An arginine stands on one strand of this target, a DUF956 family protein from Lactococcus, with a phenylalanine just along the strand and a leucine-rich helix nearby. The site therefore offers a charge, a greasy surface and stretches of exposed backbone, and we approach it with a 77-residue helical minibinder.

The target reads: MEMNNNQIDYTAKGRVFLGAVENGEIKLTPLGFEFEYSNRRIGKNLNFPWHTIVKVELDVSLRGKVGSQFGLYLNTNSKIRFSSKDSGAILKRIGQQIGTDKLVRSRSLLAPLMDGLKL

The starting binder reads: SLDAQIKKISKKTLKKLKKEGITDLEIKKALEPVGNDLELLDANLNRVIKDPKKRAAFKKIFSEFRRQIEKALKENQ

Predicted complex (target, then binder):
């Protein structure tokens, strides 16, 4: 099923963590999870077809509140982390695509520090 | 309670980092991409904090933070 490569089912601002933090836009399509860098000089869009995503690790607080960060585990044994203020909606749609059994909660040790920052 | 312990440990950690001259923005930039992937910490600190003395202090303070959090979590199982 290739069909509507131009169709975007959901989009949200986000960040990708590939050595450095880069801003961009997370795009969920019928074919996969895409990330478009805000600064095109960084590189080409990232594209992860749904079948290549074997697990998604979502960060939760110690009380189980969904945080802004999540990691895609790929069939190449690599992991790429993302963040978005819309992480809940993004994760719901990812679960609809790959199955909610592949969404794994991870307790974030950093959330208490991040919550304490004055920005 | 566990929440109280975590909050206390976190506040203490932030105070120590700030005493070393590390700003809230630097702390956010250093830690946000690391998440639970601590292998990324050294490279990210090198990118964000240019002063090697501050980087060493950060690593020491953060290592102790991790140890205290992990201990608190174990004691509340």
């Amino acid at each position: 099923m290739e069909m509507n490569n131009n169709q975007i089912d959901y989009t949200a601002k986000g960040r990708v963590f590939l050595g450095a933090v880069e801003n961009g836009e997370i795009k969920l399509t019928p074919l996969g999870f895409e990330f478009e860098y805000s600064n095109r000089r960084i590189g080409k869009n990232l594209n992860f077809p749904w079948h290549t995503i074997v697990k998604v690790e979502l960060d939760v607080s110690l009380r189980g509140k969904v945080g802004s960060q999540f990691g895609l585990y790929l069939n190449t044994n690599s992991k790429i982390r993302f963040s978005s203020k819309d992480s809940g909606a993004i994760l719901k749609r990812i679960g609809q695509q790959i199955g909610t059994d592949k969404l794994v909660r991870s307790r974030s040790l950093l959330a208490p520090l991040m919550d304490g920052l004055k920005l | 309670s566990l929440d109280a312990q975590i909050k206390k440990i976190s506040k203490k950690t932030l105070k120590k980092l700030k005493k070393e001259g590390i700003t809230d923005l630097e702390i956010k930039k250093a830690l946000e991409p690391v998440g639970n992937d601590l292998e990324l910490l050294d490279a990210n600190l090198n990118r964000v904090i240019k002063d090697p003395k501050k980087r060493a202090a950060f690593k020491k303070i953060f290592s102790e933070f991790r140890r205290q959090i992990e201990k608190a979590l174990k004691e509340n199982q």

Every structure and binding effect here is computed rather than measured, and the predictions may be mistaken.

At the start, the binder's first, second and fourth helices lie against the target helix that carries L110, L113 and M114. Binder E32 pairs with that arginine, target R15, and binder P33 rests on target F17 and V21. Each variant is built on the running best, and its swaps carry forward only if it improves on that design.

Does L31→E/G35→E/D37→E weaken the interaction between the binder and the target? Yes, the prediction is far weaker, with no reliable placement of the binder. Binder L31 had grazed target L110, L113 and M114, G35 had lain near target Q69 and R81, and D37 had paired with target K79. A charge among greasy side chains is a plausible culprit, though any of the swaps could contribute.

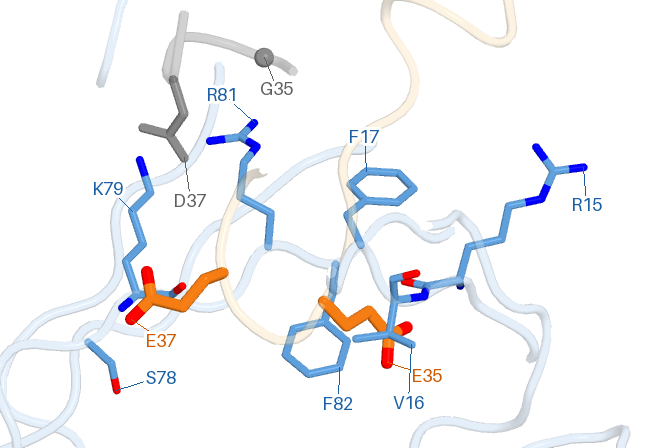
D37→E and G35→E laid onto the earlier pose near target F17, K79 and R81, with old side chains gray, new ones orange and target residues blue. Here and below, any dashes link polar atoms that lie close in one sampled model; the text goes by what most predictions agree on, which may be fewer bonds.

Would ordering D3→E/N44→Q give us a better binder than we have now? Yes, a better one is predicted, and it becomes the running best. Both swaps add a methylene while keeping the chemistry. Binder E3 retains the salt bridge to target R63, and Q44 hydrogen-bonds to the backbone of target G19, which N44 only brushed. Extra reach may be what helps, but the pair shares the credit.

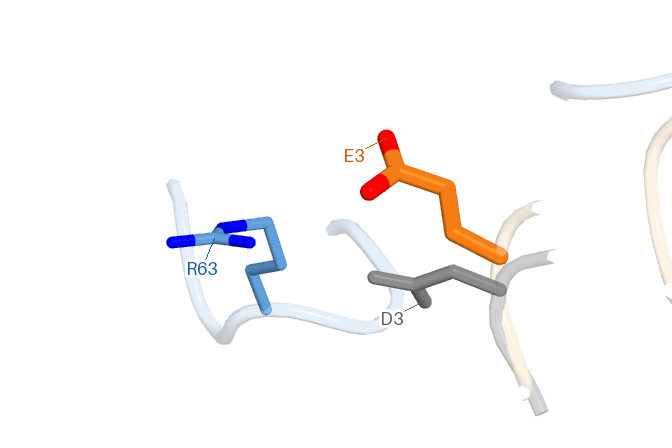
D3→E with target R63.

How would binding shift if the binder took on E32→M/E39→M/F62→D? It would likely weaken. Methionine at 32 gives up the salt bridge to target R15 and the backbone hydrogen bond to Q69. Binder F62 had rested on target L110 and L113, whereas the aspartate meets target S61 and L62 in a shifted pose. Position 39 makes no lasting contact either way, so the other two losses seem the likelier causes.

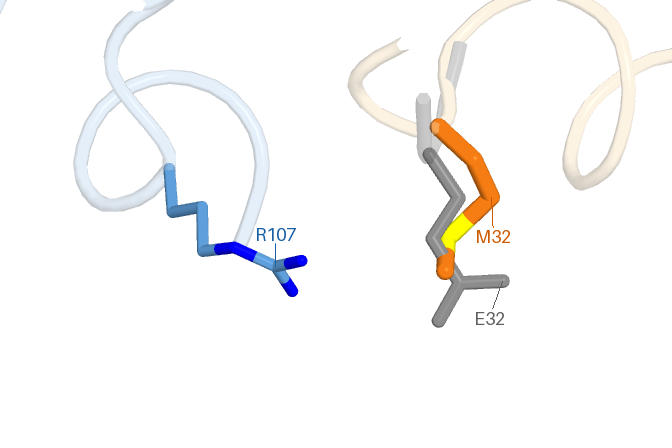
E32→M near target R107, with the old binder laid onto the new pose.

Does the I27→L/F65→I variant bind more tightly than the running best? No, less tightly, by prediction. Binder position 27 still touches target L117 and position 65 still touches L113, so these contacts explain little. Elsewhere, binder S10 loses target L113 and L14 loses L117, while L31 gains packing. Perhaps the new side-chain shapes alter how the helices settle.

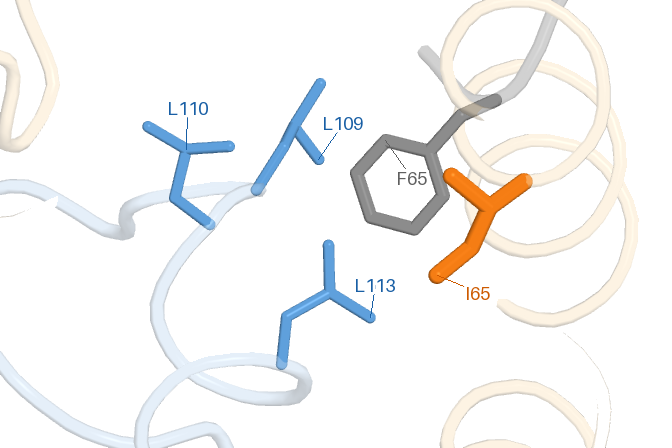
F65→I with target L109, L110 and L113.

How does L31→F/P33→G fare against the running best? It is predicted to fare about equally. Phenylalanine presses against target L110, L113 and M114, which the leucine only skimmed. Glycine surrenders the proline's contact with target F17 and V21 but makes a backbone hydrogen bond to R81, and binder E32 loses its salt bridge to target R15. Gains and losses may cancel.

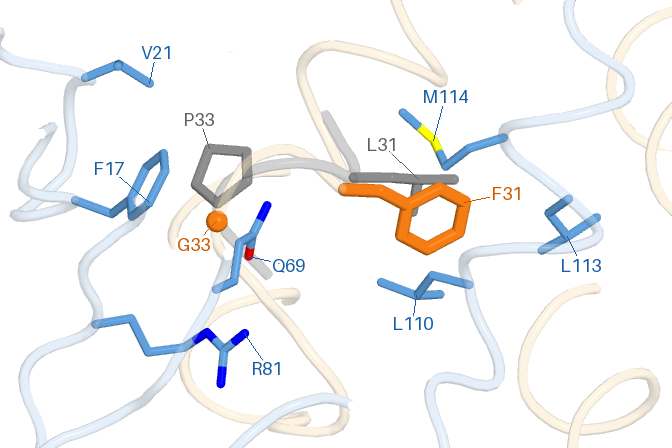
P33→G and L31→F among target F17, V21, R81, L110, L113 and M114.

Does L41→P/R47→K/R67→K weaken the interaction? No, the modelled interaction tightens greatly, and this is the new running best. Binder R47 had hydrogen-bonded to the backbone of target G19, and K47 bonds to that of V21 instead. P41 only brushes target G19, and position 67 stays clear of the target. Binder L31 now sits against target L110, while D37 lets go of K79. Proline may stiffen the loop before the third helix and lysine may suit the exposed backbone, but neither is tested alone.

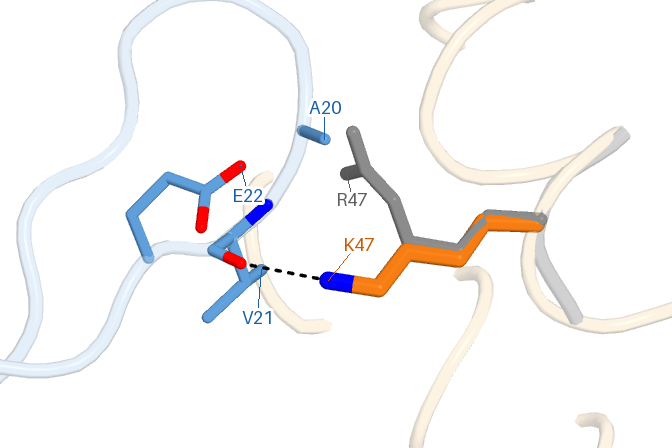
R47→K beside target A20, V21 and E22, with the old binder laid onto the new pose.

Would L31→D/K47→N/F62→L give us a better binder? No, a far worse one is expected, and no dependable pose emerges. Binder L31 had covered target L110, L113 and M114, K47 had reached the backbone of V21, and F62 had touched L110. All three side chains shrink, and an acid again lands at position 31, where shedding its water would presumably be costly.

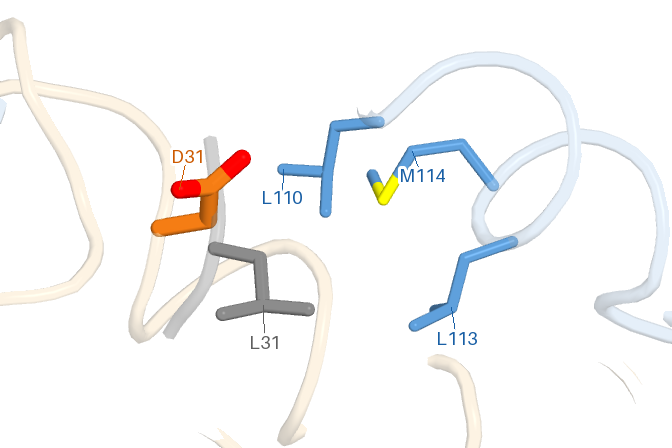
L31→D laid onto the earlier pose, facing target L110, L113 and M114.

What would happen to binding with I6→L/E32→L? It would likely weaken. Binder I6 had nestled against target P112, which L6 hardly reaches. Leucine at 32 keeps target V21 and the backbone hydrogen bond to Q69, but loses F17 and the pairing with R15. Glutamate offers both a carbon stem for packing and a charged tip, and leucine can imitate only the stem.

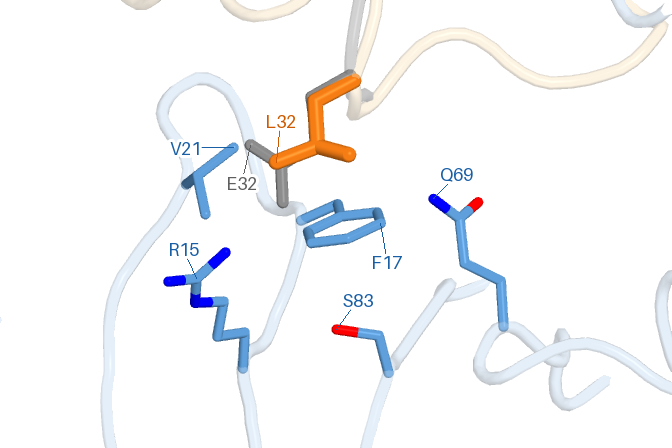
E32→L among target R15, F17, V21 and Q69.

Does K11→R/L25→K/K29→S bind more tightly than the running best? No, just as tightly in the prediction. Binder positions 11 and 29 make no lasting contact with the target before or after. K25 leans on target L119, which L25 merely grazed, with no evident benefit. These positions at the margin appear tolerant.

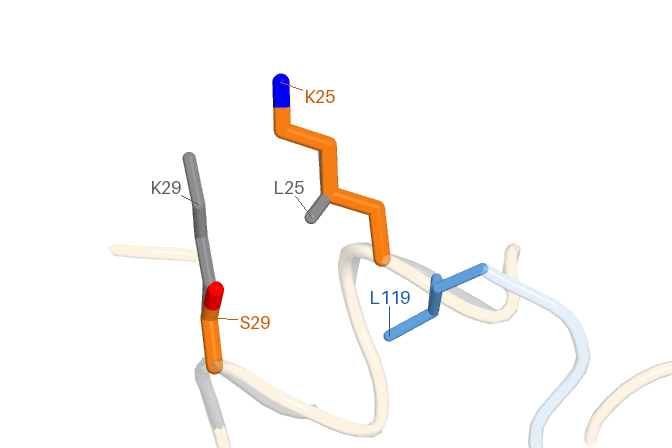
L25→K and K29→S near target L119.

How does E32→A/F62→K compare with the running best? It is predicted to fare far worse. Alanine keeps the hydrogen bond to target Q69, which needs only the binder's backbone, but loses R15, F17 and V21. Lysine at 62 abandons target L110, and binder L31 slips off L113. The variant thus gives up contacts on both the strand and the helix, which probably accounts for the large drop.

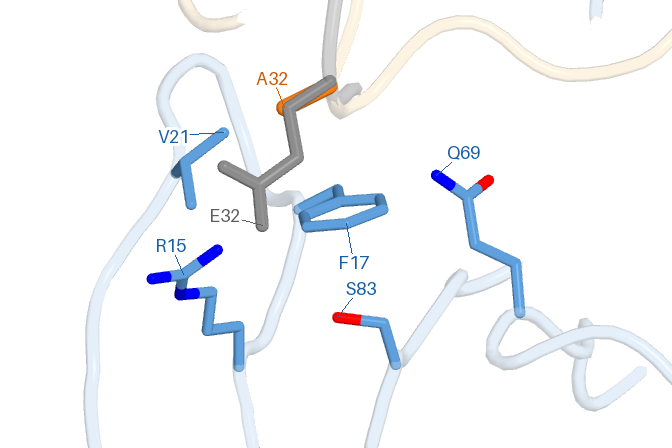
E32→A among target R15, F17, V21 and Q69.

Does S10→Y/P33→M weaken the interaction? Yes, severely in the prediction, and the binder finds no trustworthy position. The small binder S10 had fitted against target P112 and L113, where a tyrosine ring may simply lack room. Methionine also replaces the rigid proline that lay on target F17 and V21. Without a pose, we cannot divide the blame.

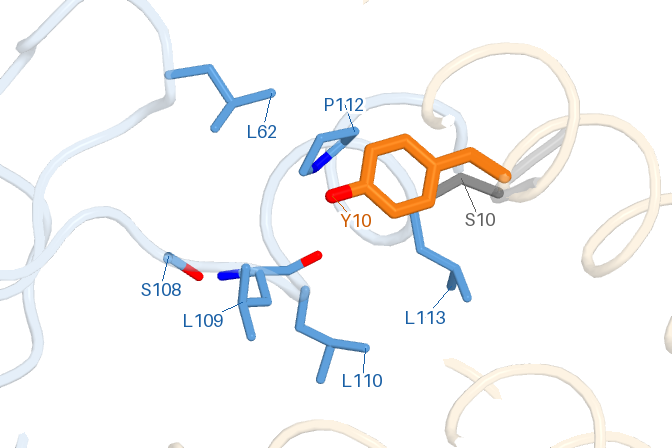
S10→Y laid onto the earlier pose near target L110, P112 and L113.

Would ordering E3→I/L14→F/F65→Y give us a better binder? No, the expectation is an equivalent one. Isoleucine loses the salt bridge that binder E3 now makes with target R107. F14 adds target L117 to its contacts with L113 and G116, and Y65 stays on L110 and L113 while hydrogen-bonding to the backbone of L109. Aromatic rings seem acceptable at both places, though their gains could be masking a loss at position 3.

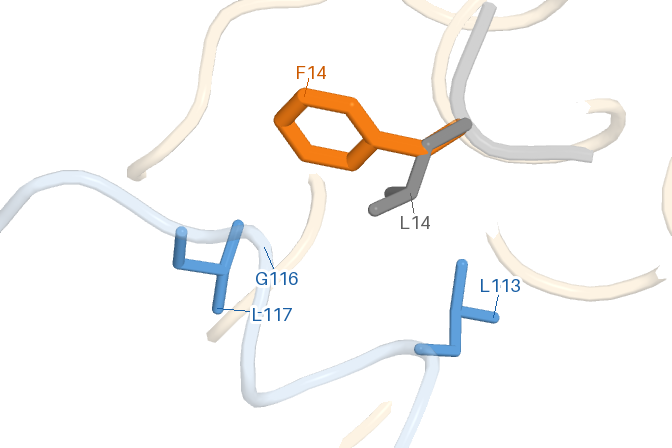
L14→F with target L113, G116 and L117.

How would binding shift with E3→Y/T13→F/P33→D? It would likely weaken a great deal. Binder Y3 lies against target R107 without the salt bridge, and F13 touches L113 as the threonine did. The pose moves, and D33 pairs with target R63, having left the proline's place on F17 and V21. A new salt bridge can evidently accompany a poorer predicted fit overall.

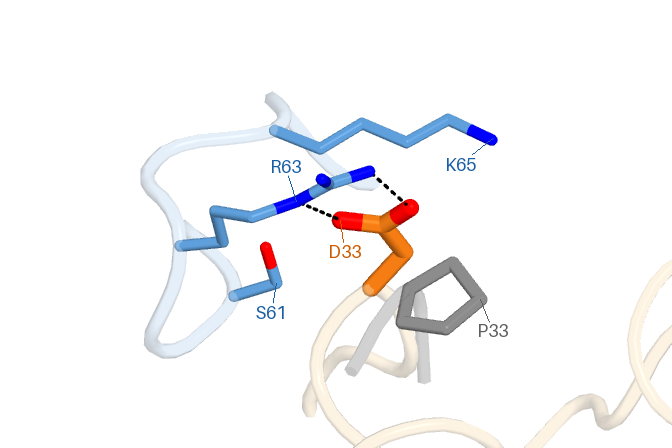
P33→D with target S61, R63 and K65, the old binder laid onto the new pose.

Does E3→D/D42→E/Q44→N bind more tightly than the running best? No, it is predicted to bind far less tightly. Binder D3 still pairs with target R107 but leaves L62, and position 42 stays out of contact. Q44 had lain on target A20 and V21 and bonded to the V21 backbone, whereas N44 scarcely reaches, and binder K47 loses its bond there too. This reversal of the earlier lengthening supports the idea that reach matters.

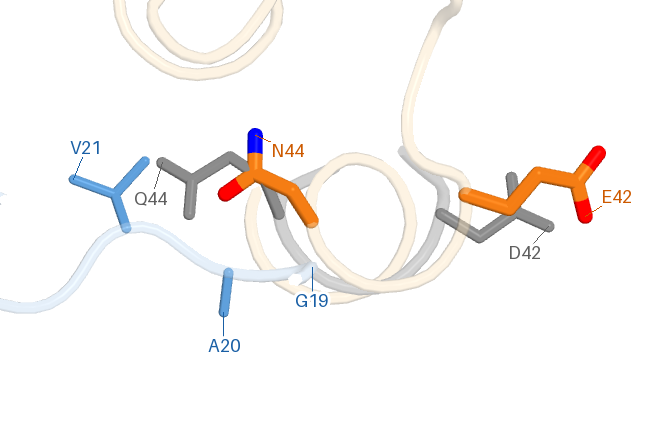
Q44→N and D42→E near target G19, A20 and V21.

How does I27→V/E32→N/G35→E fare? Far worse than the running best, by prediction. Binder V27 still meets target L117, and E35 gains a salt bridge to target K79. Asparagine at 32, shorter and neutral, keeps only the backbone hydrogen bond to Q69 and loses R15, F17 and V21. The new charge pair apparently cannot make up for what is lost.

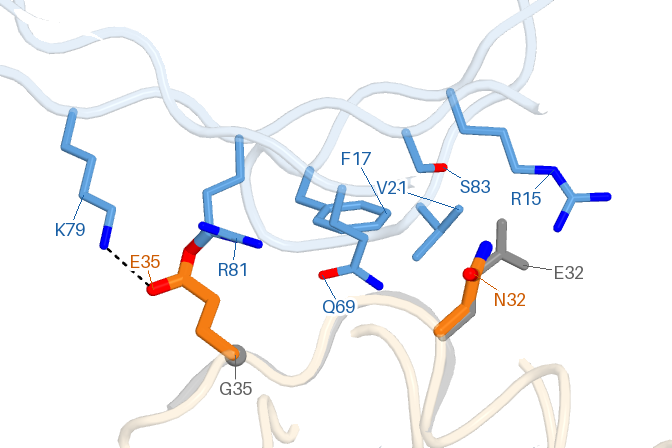
E32→N and G35→E among target R15, F17, V21, K79 and R81.

Does P33→R/N36→R/L73→F weaken the interaction? Yes, the computed interaction is much weaker. Binder N36 had hydrogen-bonded to target S106 and to the backbone of R107 and L109. In a shifted pose, R36 instead sits near target R105, a like charge, and R33 holds nothing where proline had touched F17 and V21. F73 keeps target L109 and adds S61, so the loop swaps look the likelier problem.

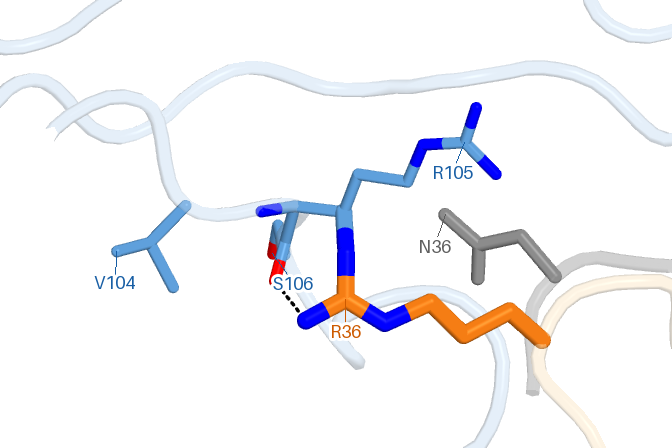
N36→R near target V104, R105 and S106, with the old binder laid onto the new pose.

Would L25→Y/E32→D give us a better binder? No, a far worse one is predicted. Binder position 25 only grazes target L119 with either residue. D32 keeps the salt bridge to target R15 and the backbone bond to Q69, yet no longer lies against R15, F17 and V21, and binder K47 loses its bond to V21. Charge alone seems insufficient here without the glutamate's length.

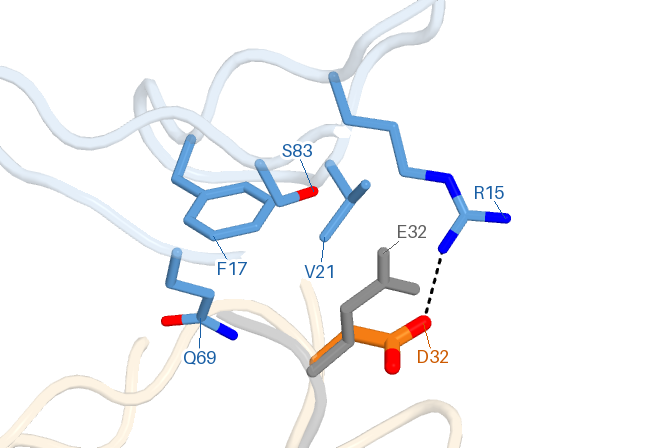
E32→D among target R15, F17, V21 and Q69.

How would binding shift if the binder took on F65→R/I69→M? It would likely weaken sharply. Binder M69 makes fuller contact with target L109 than isoleucine did. R65 hydrogen-bonds to the L109 backbone, as tyrosine did, but unlike tyrosine it gives up L110 and L113. That contrast suggests the ring's packing is worth more than the hydrogen bond.

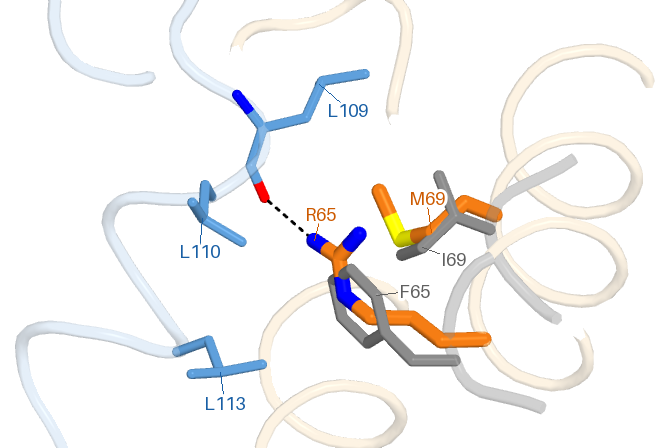
F65→R and I69→M with target L109, L110 and L113.

The best design overall carries D3→E/L41→P/N44→Q/R47→K/R67→K. It is predicted to bind far better than the start, with a confidently modelled interface.

Its sequence is: SLEAQIKKISKKTLKKLKKEGITDLEIKKALEPVGNDLELPDAQLNKVIKDPKKRAAFKKIFSEFRKQIEKALKENQ

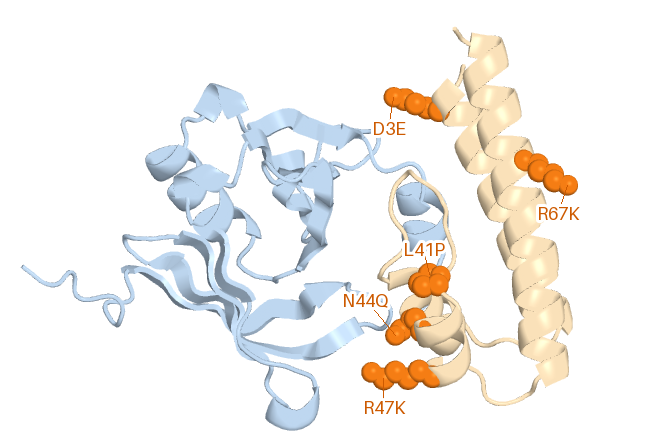
The final complex, with the target pale blue, the binder pale orange and side chains that differ from the start as orange spheres.

So what does this target want? Since swaps always came in groups, the answer is inferred from patterns. Along the target helix, from L110 to L117, the predictions favor a hydrophobic cover: leucine or phenylalanine at binder positions 14 and 31, isoleucine at 6 and 27, phenylalanine at 62, an aromatic ring at 65, and a small residue at 10.

Beside target R15, F17 and V21, they favor glutamate at binder position 32, long enough to pack and charged enough to pair. Every variant replacing it is predicted to do worse. Proline suits position 33, where only glycine appears in a variant that holds level. For the target's exposed backbone, they favor asparagine at binder position 36, glutamine at 44 and lysine at 47, with proline at 41 in the loop before them. Glutamate serves at position 3, near target R107, while 11, 25 and 29 allow some latitude.

The predictions argue against charges at binder positions 31, 62 and 65, bulk at 10, shorter side chains at 32 and 44, and arginine in the loop at 33 and 36. A new salt bridge or hydrogen bond is not expected to pay for the loss of a well-packed contact.